# Editing an antibody Fv against a DUF357 domain-containing protein

The target is a DUF357 domain-containing protein: MLFISMCKAYAEREMNRMKTIFQSLEPVDHEFYRFAENYYKDGLHFFEKEMFPEAFEAFIISWAYLDVCLKLGIINVPDELRHYFTV

The starting Fv, with heavy and light chains each numbered sequentially: VH: QVQLVQSGAEVKKPGSSVKVSCKASGGTFSDYGFSWVRQAPGQGLEWMGWIWAASGTANYAQKFQGRVIITADESSNTAYMELNSLKSEDTAVYYCAKLDLEITPGEPITFTLIMSIWGQGTMVTVSS VL: DIVLTQTPLSLPVSLGDQASISCRSSQSLVHSNGNSLVHWYLQKPGQSPKLLIYKTSSRASGVPDRFSGSGSGTDFTLKISRVEAEDLGVYFCSQSTGLTTITFGAGTKLELK

Backbone model:
């Protein structure tokens, strides 16, 4: 049960970060951005079903696609969000 | 299905420039990245650089920095590679390839680029 | 910065032989998670390169199951269980690091004895 409690905490942390990030972004018409959105939705679904390792992974993949979008210039993020990313 | 068709062979003099085109058909051009790779006669593959069509963001191999310009034109669905100040050592077949981004889940998540579809190649000969 | 060293540079075979080609990276391609990512391309005589194996062990579409890839850390291997005439050509390993650069090994020529 300790492992599951830690997975919930990690998944919830990433869920909240992704929610904040997506609330501040204008959607773009690009495959990688759509992947990010879809993984975020999958993460929310897994979290609701208490599938916390799966939710955590989905949120991290969602973030990773947004990080790629930023590195490739496909999106821009507000300055206050830049600390979430590796650029 | 995506296909890449390159411009025809060129013969150039040292000191001149060449611009090779790579026309993509199929799919959505703005989603694509393009890589340029050359191969001198009897030699291996040498990566030159890439571009992502949506942003125009390009990156070049250090060896070619300052001599190569890679561009993408969505209106014509065409990527271009221009190599300046040609030398005889630049005699090669020049390929374009479509980049795909692959992700490997885990800690840390790993990104990698593959070249899934290649053009037919363009022979550029540099001779005096 | 990353160098991929292929061995051997030339691999003479008879049809039906098993073949093994090595690719060694100068640096580990991944952190401690073990996800080292090398890709393999085949260039048949007179043709453009084609993707054969990606992410170390995944076969590209249409690639026969006699081709297999393995490896981790710095050492990667491509194996062909039974060489056919259509398998002859030059095999290149490749990697990309952090989406910045792409590098190739020097190539291994698979040829008839």
């Amino acid at each position: 049960m300790l492992f599951i409690s830690m997975c919930k905490a990690y998944a919830e942390r990433e869920m909240n970060r992704m929610k904040t990030i997506f609330q501040s972004l204008e959607p773009v018409d690009h495959e990688f951005y759509r992947f990010a959105e879809n993984y975020y939705k999958d993460g929310l679904h897994f979290f609701e079903k208490e599938m916390f390792p799966e939710a955590f992974e989905a949120f991290i993949i969602s973030w990773a696609y947004l990080d790629v979008c930023l590195k490739l210039g496909i999106i821009n993020v507000p300055d206050e969000l830049r600390h979430y990313f590796t650029v | 299905q995506v296909q890449l068709v390159q411009s025809g062979a060129e013969v150039k003099k040292p000191g001149s420039s060449v611009k090779v085109s790579c026309k993509a058909s199929g799919g959505t051009f703005s989603d694509y990245g393009f890589s340029w790779v050359r191969q001198a006669p009897g030699q291996g593959l040498e990566w030159m650089g890439w571009i992502w069509a949506a942003s125009g963001t390009a990156n070049y191999a250090q060896k070619f920095q300052g001599r190569v310009i890679i561009t993408a034109d969505e209106s014509s669905n065409t990527a271009y590679m221009e190599l300046n100040s040609l030398k005889s050592e630049d005699t090669a077949v020049y390929y374009c390839a479509k980049l795909d981004l692959e992700i490997t889940p885990g800690e840390p998540i790993t990104f990698t680029l593959i070249m899934s579809i290649w053009g037919q190649g363009t022979m550029v000969t540099v001779s005096s | 910065d990353i160098v991929l060293t292929q061995t051997p540079l030339s691999l003479p075979v008879s049809l039906g032989d098993q073949a093994s080609i090595s690719c060694r990276s100068s640096q580990s391609l991944v952190h401690s998670n073990g996800n080292s990512l090398v890709h393999w391309y085949l260039q048949k005589p007179g043709q453009s390169p084609k993707l054969l194996i990606y992410k170390t062990s995944s076969r590209a579409s249409g690639v026969p199951d006699r081709f297999s890839g393995s490896g981790s850390g710095t050492d990667f291997t491509l194996k062909i269980s039974r060489v056919e005439a259509e398998d002859l050509g030059v095999y290149f390993c490749s990697q990309s690091t952090g989406l910045t650069t792409i590098t190739f090994g020097a190539g291994t020529k698979l040829e008839l004895k």

All structures and effects on binding here are computed predictions, plausible but not measured.

Trial 1. Heavy I103L + light L99N changes an isoleucine resting on target Y65 and a leucine that grazes target V68. The prediction is about level, so the starting design remains the template, the best design so far. Heavy L103 touches target A64 and Y65, heavy F111 trades target A64 for K71, and light N99 makes no lasting contact. The packing seems rearranged without net gain.

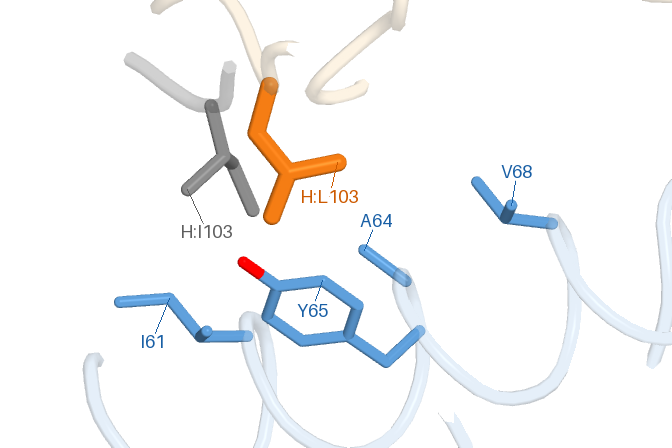
Heavy I103L, with the old side chain gray, the new one orange, and target I61, A64, Y65 and V68 blue. Here and below, any dashes link polar atoms that lie close in one sampled model; the description keeps to bonds found in a majority of the models.

Trial 2. Heavy P105A removes a CDR-H3 proline ring lying against target E57 and I61. The modelled interaction hardly changes. Alanine loses these contacts and heavy I103 leaves target Y65, which suggests that this packing contributes little.

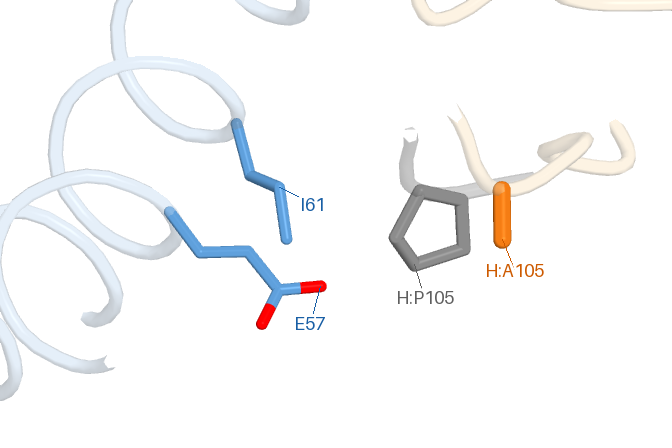
Heavy P105A beside target E57 and I61.

Trial 3. Heavy S55N replaces a CDR-H2 serine that hydrogen-bonds to the backbone of target L72 and touches G73. The variant comes out far behind in the prediction. It has no reliable pose to inspect, but the larger amide may not fit where a small hydroxyl approaches the target backbone.

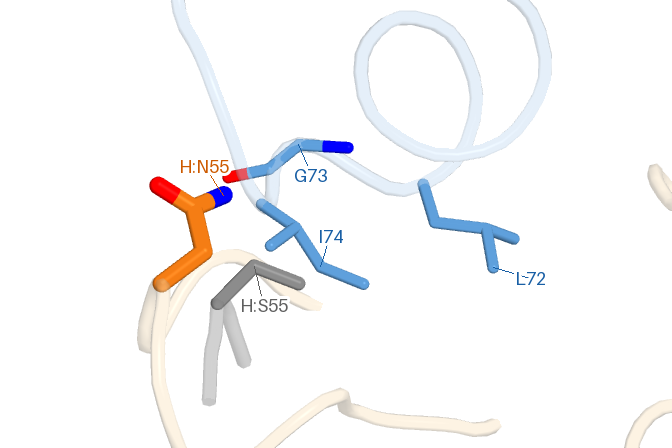
Heavy S55N with target L72, G73 and I74.

Trial 4. Heavy D31S changes a CDR-H1 aspartate that forms a salt bridge with target R34 and, despite their like charges, leans on target E31 and hydrogen-bonds to its backbone. By the score, the result is greatly inferior. The binder can no longer be placed with confidence, plausibly because neutral serine cannot supply the salt bridge.

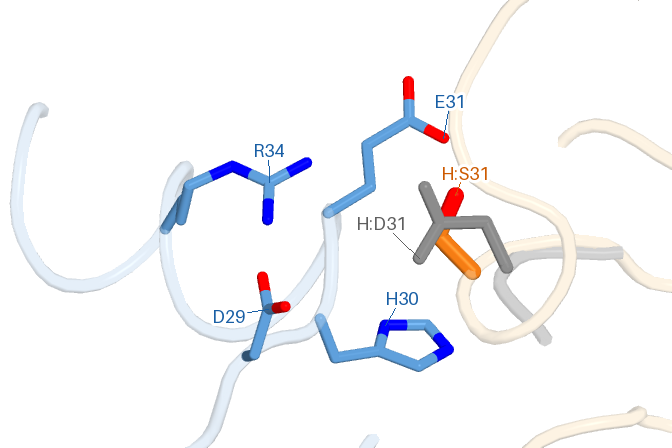
Heavy D31S near target D29, H30, E31 and R34.

Trial 5. Heavy D31S + S55N combines the previous two edits, altering the partners of target R34 and the L72 backbone together. The modelled interaction gets much weaker. Again no dependable pose emerges: each edit is damaging alone, and neither appears to compensate for the other.

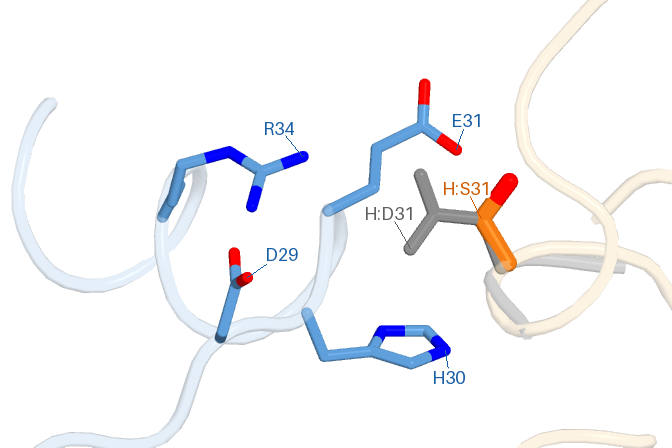
Heavy D31S, laid onto the template's pose, with target D29, H30, E31 and R34.

Trial 6. Light S58N swaps a CDR-L2 serine that has no consistent contact with the target. It comes out ahead in the prediction and joins the template. The asparagine does not engage the target either, so the contacts leave this gain unexplained.

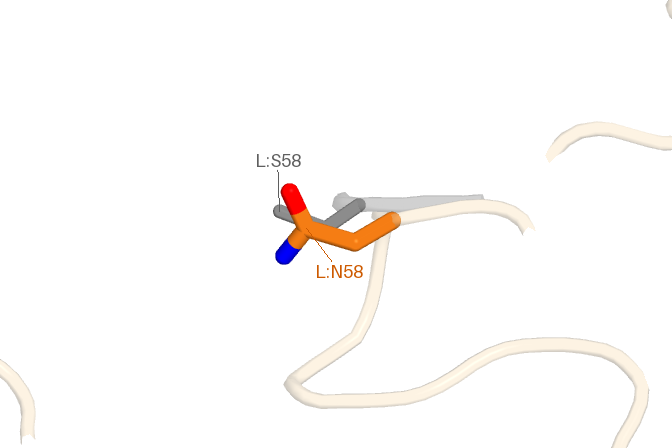
Light S58N, with no target residue near enough to draw.

Trial 7. Heavy L101P + F111W alters CDR-H3, where the leucine sits against target F32, Y65 and V68 and the phenylalanine covers target A64 and V68. This pair is far inferior by the score. Its pose is uncertain. Proline may distort the loop, or tryptophan may crowd the target helix, but the trial cannot separate these effects.

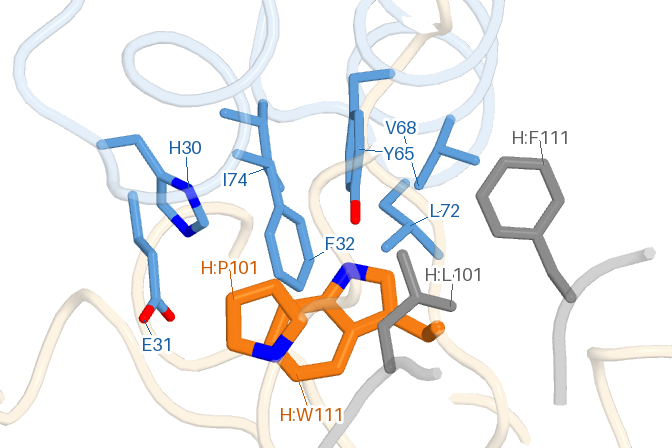
Heavy L101P + F111W, laid onto the template's pose, with target residues including F32, Y65, V68 and L72.

Trial 8. Heavy T57K replaces a CDR-H2 threonine that touches target L72 and hydrogen-bonds to its backbone. The modelled interaction gets stronger, and the edit is carried forward alongside light S58N. Lysine still lies against target L72 but bonds to the backbone of K71. Its reach and positive charge probably suit this helix end, where backbone carbonyls tend to be exposed.

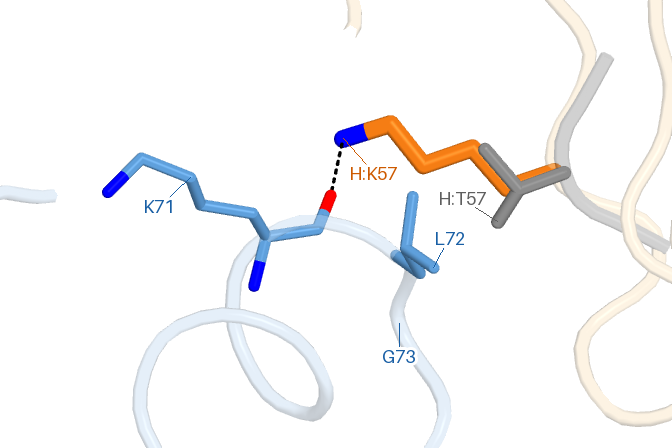
Heavy T57K beside target K71, L72 and G73.

Trial 9. Heavy W52L exchanges a CDR-H2 tryptophan that spans target F32 and L72. The prediction puts it far behind the template. No trustworthy pose remains; leucine, though hydrophobic, is probably too small to cover what the broad indole ring does.

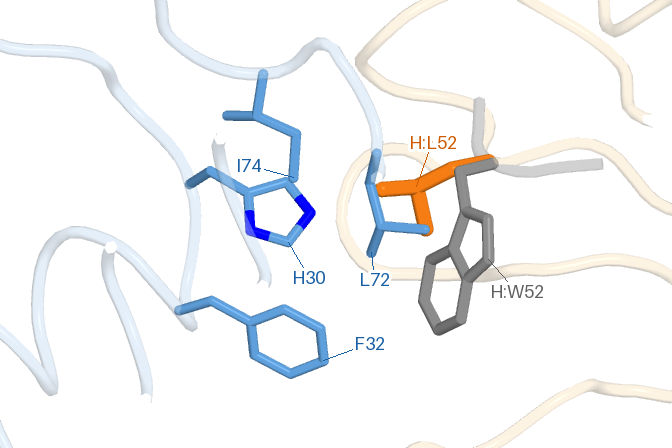
Heavy W52L among target H30, F32, L72 and I74.

Trial 10. Heavy L101I + P105S changes the leucine on target F32, Y65 and V68, and the proline, which now touches only target I61. The variant is inferior by the score. Isoleucine retains just target F32, while serine brushes target E57. Since alanine is tolerated at heavy 105, lost packing at heavy 101 is the likelier cause, although neither edit is tested alone.

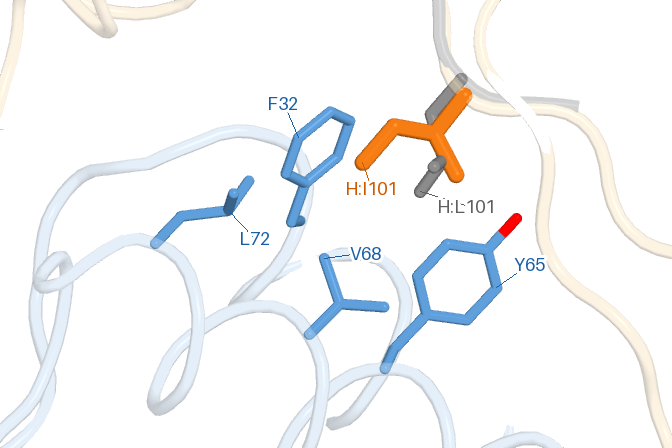
Heavy L101I with target F32, Y65, V68 and L72.

Trial 11. Heavy F111M puts a flexible side chain in place of the ring on target A64 and V68. The prediction is roughly a tie, and the template keeps phenylalanine. Methionine reaches the same residues, suggesting that this patch needs hydrophobic cover more than an aromatic ring.

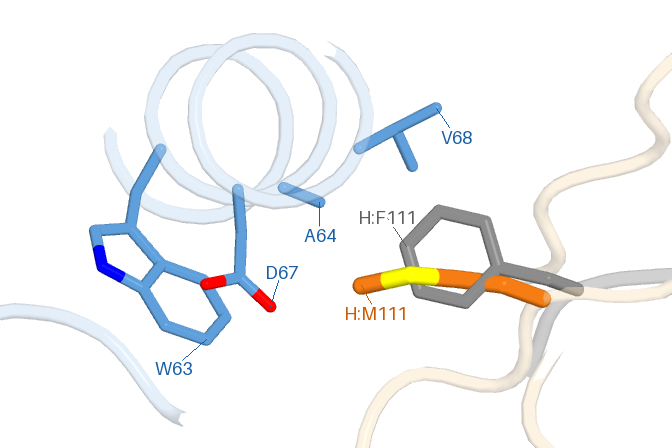
Heavy F111M facing target W63, A64, D67 and V68.

Trial 12. Heavy P105T substitutes a small polar residue for the proline on target I61. By the score, little changes, and the template stands. Threonine finds no stable partner, another sign that this contact is dispensable.

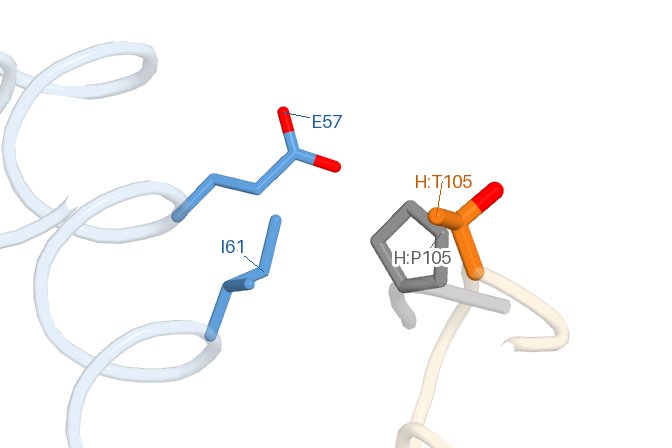
Heavy P105T near target E57 and I61.

Trial 13. Heavy D31E lengthens the acidic residue that pairs with target R34 and makes backbone hydrogen bonds with target H30 and E31. The modelled interaction gets weaker. Glutamate preserves these links, but also presses on target H30 and approaches target D29. Added repulsion from that aspartate may explain why keeping the charge is not enough.

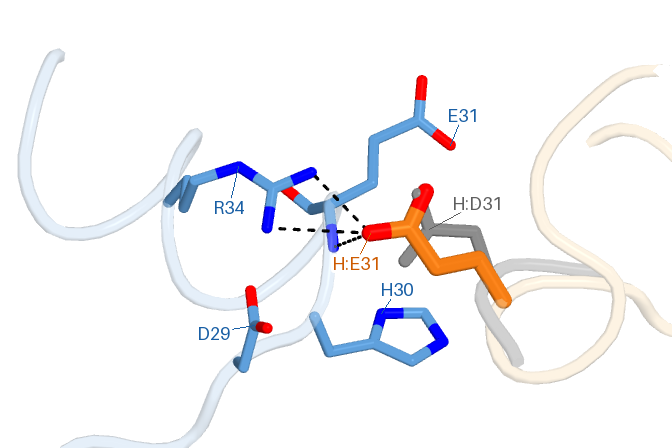
Heavy D31E alongside target D29, H30, E31 and R34.

Trial 14. Heavy F111Y + T112E adds a hydroxyl to the ring on target A64 and V68 and replaces a threonine with no regular target contact. The pair comes out ahead in the prediction, and both edits enter the template. Tyrosine keeps the old packing and also touches and hydrogen-bonds to target D67; glutamate finds no steady partner. Heavy I103 gains target A64, heavy I109 trades target I61 for W63, and light L99 meets target K71. The new hydrogen bond is a plausible cause, but neither edit can be credited alone.

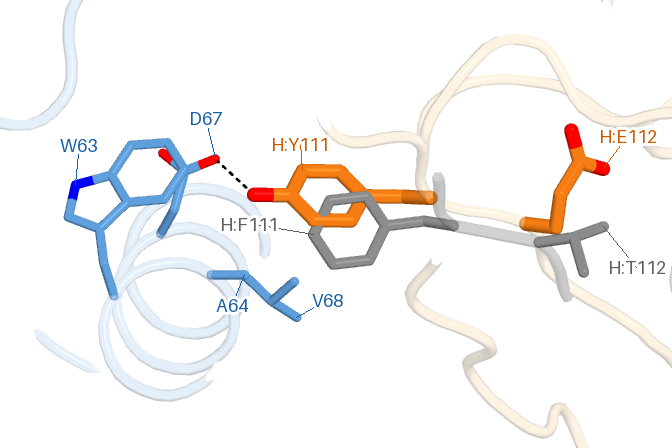
Heavy F111Y + T112E with target W63, A64, D67 and V68.

Trial 15. Heavy I109V shortens a CDR-H3 side chain lying across target I60, W63 and A64. It finishes about even in the prediction and is not adopted. Valine holds only target W63, so the other contacts seem to add little.

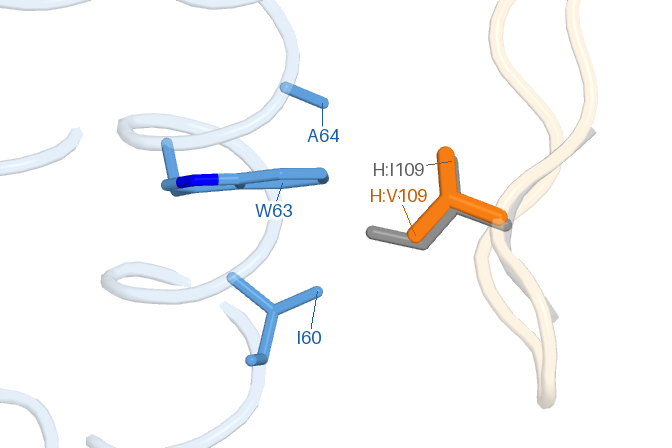
Heavy I109V beside target I60, W63 and A64.

Trial 16. Light L29P replaces a CDR-L1 leucine without a persistent target contact. The modelled interaction stays much the same, and the template is unchanged. Proline also stays out of the interface, which probably explains the tolerance.

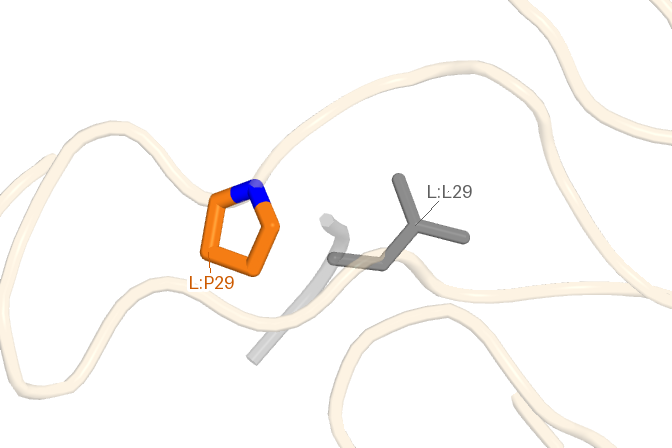
Light L29P, with the old binder laid onto the new pose and no target residue close enough to show.

The best design carries light S58N and heavy T57K + F111Y + T112E, and comes out far ahead of the start in the prediction, with a confidently modelled interface: VH: QVQLVQSGAEVKKPGSSVKVSCKASGGTFSDYGFSWVRQAPGQGLEWMGWIWAASGKANYAQKFQGRVIITADESSNTAYMELNSLKSEDTAVYYCAKLDLEITPGEPITYELIMSIWGQGTMVTVSS VL: DIVLTQTPLSLPVSLGDQASISCRSSQSLVHSNGNSLVHWYLQKPGQSPKLLIYKTSNRASGVPDRFSGSGSGTDFTLKISRVEAEDLGVYFCSQSTGLTTITFGAGTKLELK

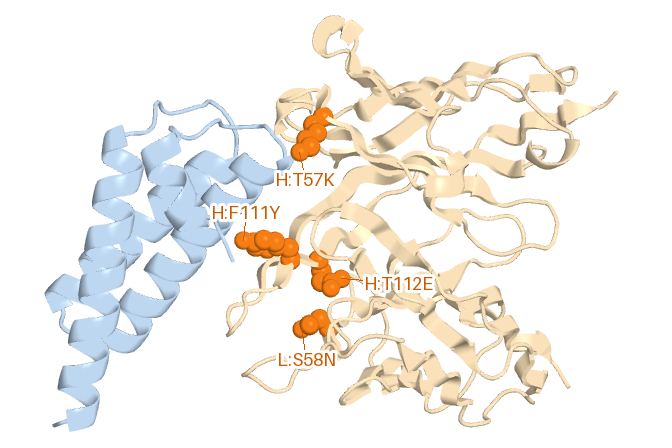
The final complex, with the target pale blue, the binder pale orange, and side chains that differ from the start as orange spheres.

Against this target, the predictions favor a heavy-chain hydrophobic center bordered by closely fitted polar contacts. The center calls for a broad tryptophan at heavy 52, over target F32 and L72, and probably leucine at heavy 101, against target F32, Y65 and V68. Heavy 111 covers target A64 and V68 with phenylalanine or methionine, while tyrosine, favored together with heavy E112, also reaches target D67.

Around that center, the predictions favor a short acid at heavy 31 for target R34, a small serine at heavy 55 for the target L72 backbone, and lysine at heavy 57 for the target K71 backbone. Light N58 helps for no visible reason, and heavy 103, 105 and 109 tolerate modest changes. The predictions argue against neutralizing or lengthening heavy D31, enlarging heavy S55, shrinking heavy W52 and, on the evidence of paired edits only, placing proline or isoleucine at heavy 101 or tryptophan at heavy 111.